Tuning a helical minibinder against a DUF1488 family protein

A phenylalanine in a loop near the end of the chain is the most distinctive residue of the site considered here, on a DUF1488 family protein from Hyphomicrobiales. Beside it lie a helical surface of small and hydrophobic side chains and a stretch rich in acidic residues. The binder is an 87-residue helical miniprotein. All structures and binding effects described here are computed, and none has been measured.

Target sequence: MPLEAIDCEVVREMNGFSFAMRVAGTQQTVRVFVADDALEADDQAEEEELRSQFESDRGALEAVASEKYCRGRVAADGVVAISLSDVTRFIE

Starting binder sequence: SNVFADFVDEQIEEIRRALEAAQDRYPGKTAEAFEELVAGIRRALAGRVEELDALDPGLPGYEREVAKEKKRLQKRIILDFWQWLGD

The predicted pose of the binder on its target:
């Protein structure tokens, strides 16, 4: 809810994927980064497999990003980063 | 063996406790709705959990495989829960 999905380009980065989400009720956007290790436990996975898993998990990953944003868990550069720990444990 | 079945039960119970503690933030996500989600998760994972619990503990690399497959199960359960919260 705090962050809303938008139709934007998903950019392949060195160790993950990044994309933008809109701050609800505003025109402001926030960058979300999803690390490769949040997508697949096998460190030998190729980009095509990782992209497929990202698309399959996108809705859930957007919900994780929105919760982290709501709790102020934003990196110093303004990015909401989703790592392995975010997908192997629930909120505290 | 029940290694993976027990692990799934533990993850679901941990999430149940976390949801109860956060109930004020998600008033429409009732205990009844959560148990319906749990039933769906268990149905979706039943075949895979059965396969994983049939793994031979004596095989080389067993502990590494267990750690990897537990992470995959954790991820699936937690992401299904996040999707449900966002619905």
């Amino acid at each position: 809810m705090p962050l809303e999905a938008i139709d934007c380009e998903v950019v392949r980065e060195m160790n993950g994927f990044s994309f933008a989400m809109r701050v609800a009720g505003t025109q402001q956007t926030v960058r979300v980064f999803v690390a490769d290790d949040a997508l697949e436990a096998d460190d030998q996975a190729e980009e095509e497999e990782l992209r497929s898993q990202f698309e399959s998990d996108r809705g859930a990953l957007e919900a994780v990003a929105s919760e982290k944003y709501c709790r102020g868990r934003v990196a110093a550069d303004g990015v909401v980063a989703i790592s392995l720990s975010d997908v192997t444990r629930f909120i505290e | 063996s029940n290694v993976f079945a027990d692990f799934v039960d533990e993850q679901i119970e941990e999430i149940r406790r976390a949801l109860e503690a956060a109930q004020d933030r998600y008033p429409g996500k009732t205990a009844e709705a959560f148990e319906e989600l749990v039933a769906g998760i268990r149905r979706a994972l039943a075949g895979r959990v059965e396969e994983l619990d049939a793994l031979d503990p004596g095989l080389p690399g067993y502990e590494r495989e267990v750690a990897k497959e537990k992470k995959r199960l954790q991820k699936r359960i937690i992401l299904d829960f996040w999707q449900w919260l966002g619905d």

The binder makes most of its contacts through helix 3. Its F81, W82 and L85, together with A18 of helix 1, gather around that phenylalanine, target F90. Binder L79 rests on the target's helical surface, while binder R72, K75 and R76 pair with target acids. Each variant is compared with the parent, meaning the best design so far. Mutations always refer to the binder.

The first variant is L19→K + F81→D. L19, in helix 1, has no steady contact with the target, whereas F81 lies against target F90. The variant is predicted to bind worse. Neither new side chain holds a contact, and the hydrogen bond from binder Y26 to target E67 disappears. Replacing an aromatic partner of F90 with a carboxylate is a plausible cause, although a lysine at 19 could also disturb the binder's own packing.

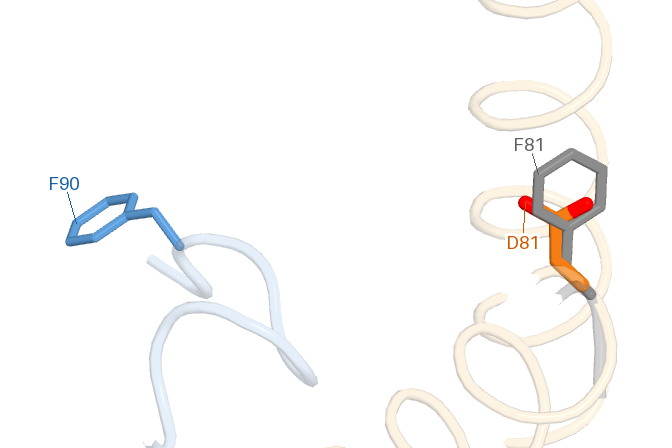
Binder F81→D beside target F90, with the old side chain in gray, the new one in orange and the target in blue. Only one of the repeated predictions is pictured each time, with dashes for its possible hydrogen bonds; the text counts only contacts that most of the models share.

K71→I + K75→Q changes two lysines of helix 3. Binder K71 touches target A41. K75 hydrogen-bonds to the target's L39 backbone and Q53, forms a salt bridge with D57 and packs against V87. The pair is predicted to be neutral, and the parent stays. I71 still touches A41, and Q75 keeps V87 while bonding to the backbone of A38. The salt bridge seems dispensable here, perhaps because glutamine can still donate a hydrogen bond to the target's main chain.

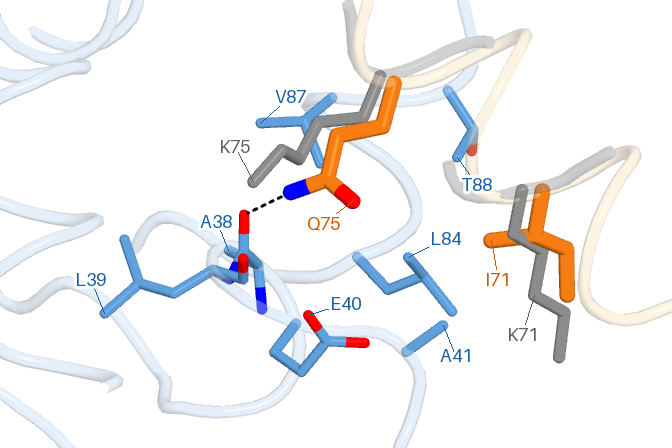
Binder K75→Q and K71→I, with target A38, L39, E40, A41 and V87.

In R72→Q + L79→Q, the original arginine forms a salt bridge with target E40, and the leucine sits on target D57, A60 and V87. Predicted affinity falls sharply. The model no longer places the binder with confidence, so no new contacts can be described. Losing a charge pair while putting a polar amide on a largely hydrophobic patch could explain this, but the two effects cannot be separated.

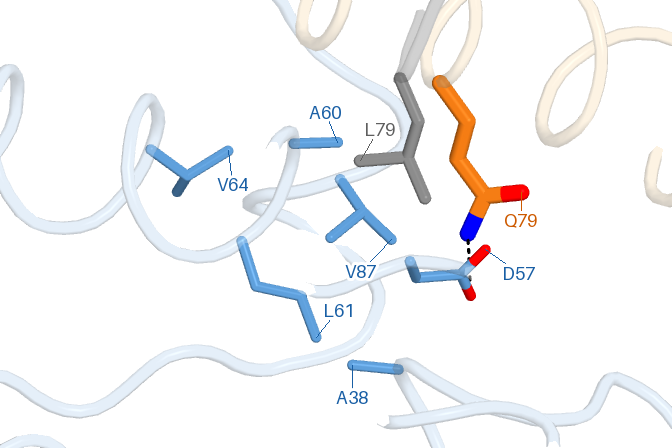
Binder L79→Q, with target D57, A60, L61, V64 and V87.

R72→K + L79→V alters the same salt bridge and the same packing contact more conservatively. This variant underperforms in silico. K72 finds no lasting partner, V79 only grazes the residues that leucine covered, and binder K75 loses its links to target Q53 and D57. Both replacements are shorter than the originals, so insufficient reach at either position is a reasonable inference.

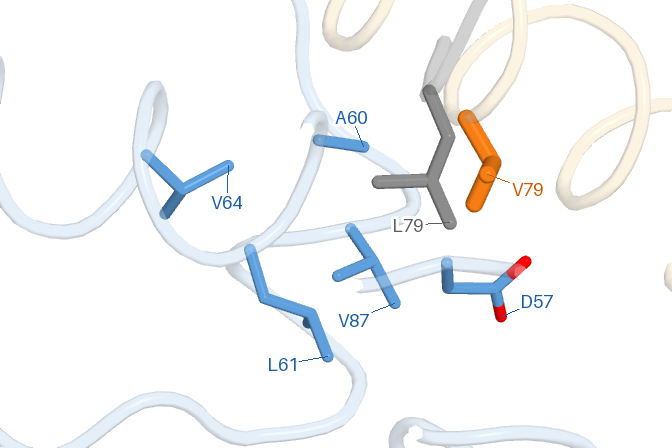
Binder L79→V, with target D57, A60 and V87 among the residues shown.

I15→F enlarges a helix 1 residue that just brushes target F90. The mutation is predicted to be deleterious. The new ring does pack against F90, while binder K75 loses its hydrogen bond to target Q53. The added contact does not account for the result; the ring may crowd the binder's own helices.

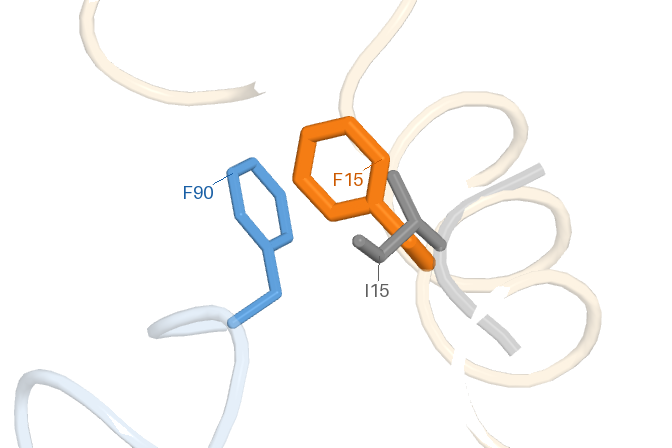
Binder I15→F next to target F90.

L79→Y changes only the leucine that covers target D57, A60 and V87. Predicted affinity is lower. Tyrosine keeps those neighbors and reaches target L61 as well, and binder K71 picks up target L84. More contact evidently need not mean a better fit. The patch probably suits leucine's size and shape better than a rigid ring tipped with a hydroxyl.

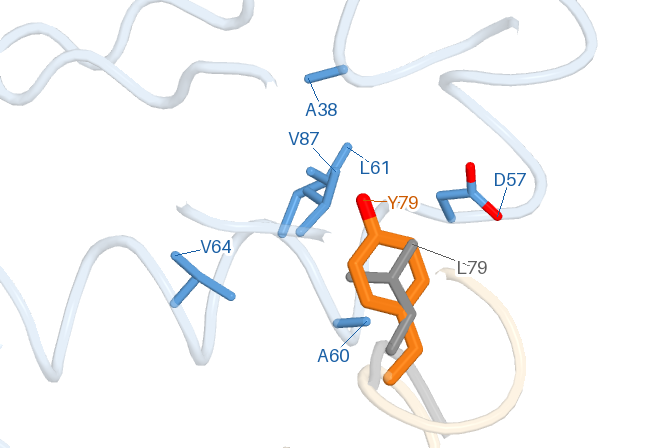
Binder L79→Y, with target D57, A60, L61 and V87.

R25→K concerns a helix 1 arginine that pairs with target E67 and lies near the like charge of target R71. Predicted affinity is essentially unchanged, so the arginine stays. Lysine reproduces both the salt bridge and the unfavorable proximity, which suggests that either basic residue can serve.

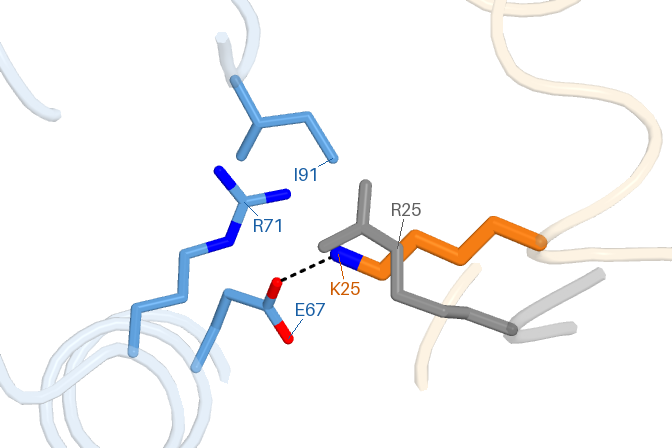
Binder R25→K, with target E67, R71 and I91.

Q74→R replaces a helix 3 glutamine that rests on target T88 and hydrogen-bonds to its backbone. The variant is predicted to bind better and becomes the parent. Arginine keeps the backbone bond, though the packing on T88 is not seen in this model. Nearby, binder K75 trades its bonds with the target's L39 backbone and Q53 for one with the E40 backbone. Since R74 gains no new partner, the benefit may come from adding positive charge opposite an acidic target.

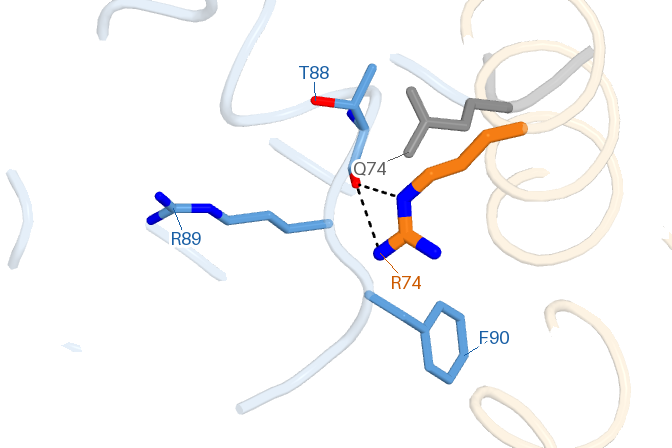
Binder Q74→R, with target T88, R89 and F90.

One helical turn along, I78→H changes a residue that packs against target T88 and R89 in the parent. Predicted affinity rises, and the histidine is carried forward with R74. H78 lies on target V87 and T88, while binder K75 shifts to bond with the backbones of target D37 and L39. A flat ring with polar nitrogens may suit this edge of the site, where main-chain groups are exposed, better than a branched hydrocarbon does.

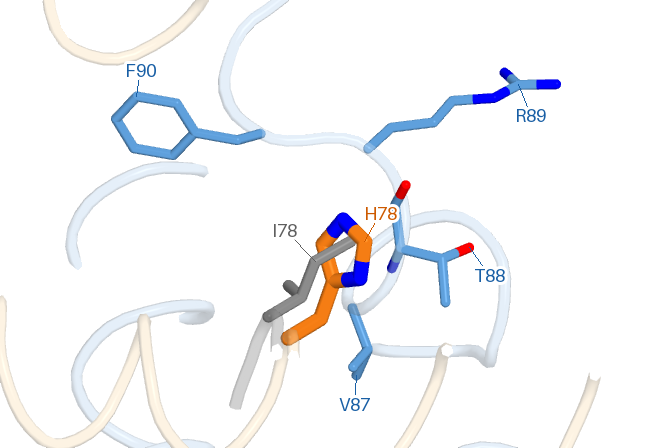
Binder I78→H, with target V87, T88, R89 and F90.

The next variant is K75→L + Q83→N. K75 makes the backbone bonds just described and touches target L39, E40 and L84. Q83 lies on target G59 and A60 and bonds to the A60 backbone. Together the mutations are predicted to be deleterious. L75 packs against target A38, L39, E40 and V87 but cannot donate a side-chain hydrogen bond, and the shorter N83 merely touches A60. Binder R72 also takes over the salt bridge to target E40 from R76. The lost backbone bonds are the likely cost, though neither mutation can be blamed individually.

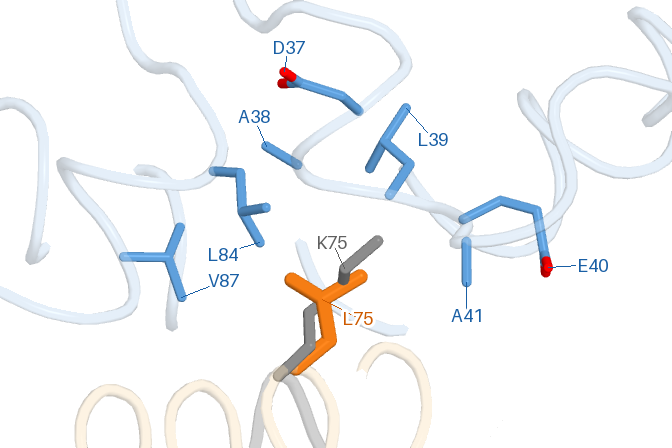
Binder K75→L, with target D37, A38, L39, E40 and V87.

G40→E lies in binder helix 2, where the glycine makes no stable contact with the target. It is predicted to be neutral and is not retained. The glutamate also stays clear of the target, consistent with a position outside the interface.

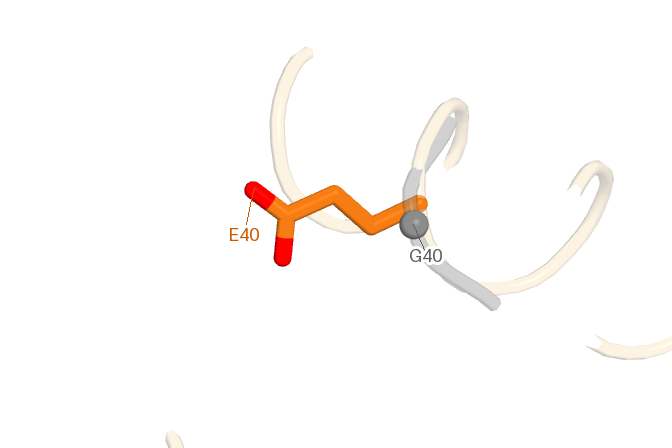
Binder G40→E, with no target residue near enough to draw.

R74→K exchanges the arginine that, in the current parent, both touches target T88 and bonds to its backbone. The variant performs about as well in silico, and R74 remains. Lysine keeps the packing but not the hydrogen bond. This supports the idea that a long, positive side chain matters more here than that particular bond.

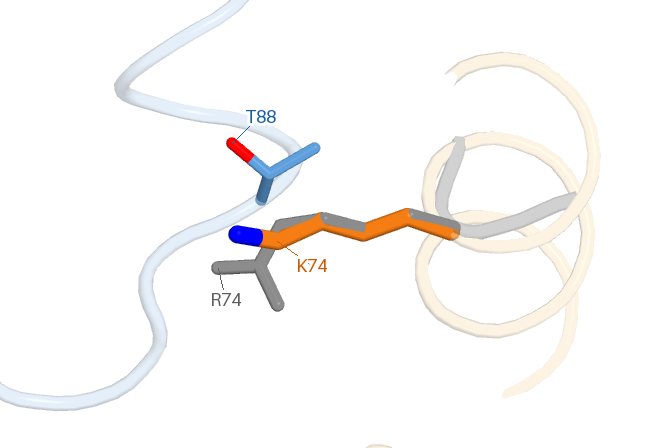
Binder R74→K beside target T88.

R43→E reverses the charge of a helix 2 residue with no persistent target contact. Predicted affinity hardly moves, and the parent is kept. E43 finds no partner either, although binder R72 gains a bond to the backbone of target E40. Any preference for positive charge therefore seems confined to positions near the target.

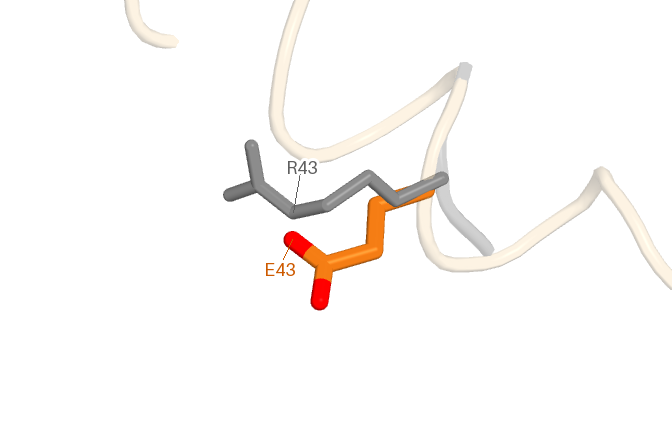
Binder R43→E, with no target residue within drawing range.

I15→L + W84→F combines mutations in binder helices 1 and 3. Neither original residue touches the target steadily in the parent. The variant outperforms that parent in silico, and both mutations are adopted. L15 and F84 make no steady target contact either, so the interface does not explain the gain. Better packing within the binder is one possibility, and the credit could belong to either mutation or both.

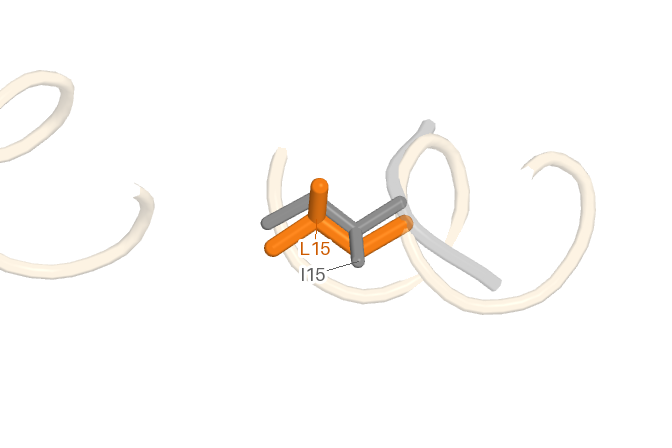
Binder I15→L, with no target residue close enough to show.

A21→R puts a long, charged side chain at a helix 1 position where alanine has no regular contact with the target. The effect is predicted to be neutral, so alanine stays. The arginine does not engage the target, and extra positive charge at this position appears to offer nothing.

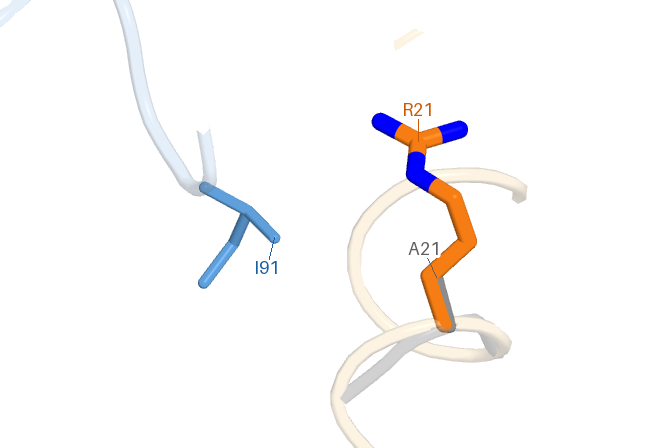
Binder A21→R, with target I91.

A18→V + L79→F enlarges two interface residues. In the parent, A18 packs on target F90 and L79 on target V87. The variant is predicted to bind much worse. V18 still meets F90, and F79 spreads across target E40, D57, A60, L61 and V87. However, binder A22 and L85 lose F90, and Q83 no longer packs on target A60. The added bulk probably props the surfaces apart. That agrees with the tyrosine result at 79, though valine at 18 may contribute.

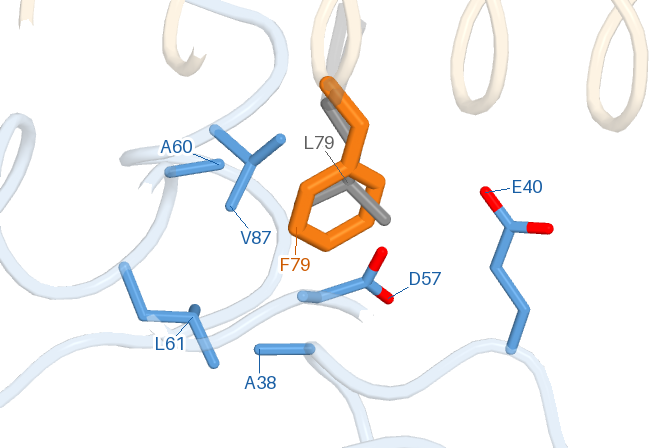
Binder L79→F, with target E40, D57, A60, L61 and V87.

The best design overall carries I15→L + Q74→R + I78→H + W84→F. It is predicted to bind far better than the starting design, and its interface is modelled with confidence.

Final binder sequence: SNVFADFVDEQIEELRRALEAAQDRYPGKTAEAFEELVAGIRRALAGRVEELDALDPGLPGYEREVAKEKKRLRKRIHLDFWQFLGD

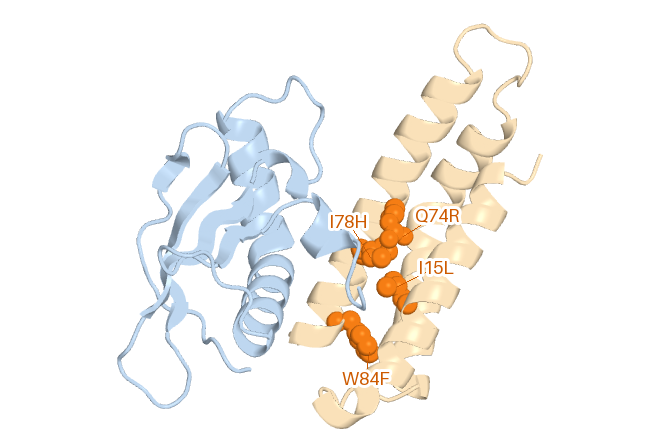
The final complex, with the target in pale blue, the binder in pale orange and the side chains that differ from the start as orange spheres.

The predictions favor a binder that encloses target F90 without crowding it. In the final model, small A18 and A22 join Y26, F81, W82 and L85 around the ring. Binder W82, which no variant changes, also spans target A60, A63, V64, E67 and V87. Leucine is the preferred residue at binder position 79, against target V87, since every variant with a smaller, polar or aromatic replacement fares worse, although only tyrosine is tested alone.

Around this core, the predictions favor polar side chains that reach the target's backbone: histidine at 78 for V87, glutamine at 83 for A60, and a hydrogen-bond donor such as lysine at 75 for the D37 to L39 stretch. Arginine or lysine suits position 74 beside target T88 and position 25 beside target E67, while binder R72 and R76 meet target D42, E40 and D57. The changes to avoid, judging partly from paired mutations, are an acid at 81, an aromatic ring at 15 or 79, and substitutions that give up the backbone bonds at 75 and 83.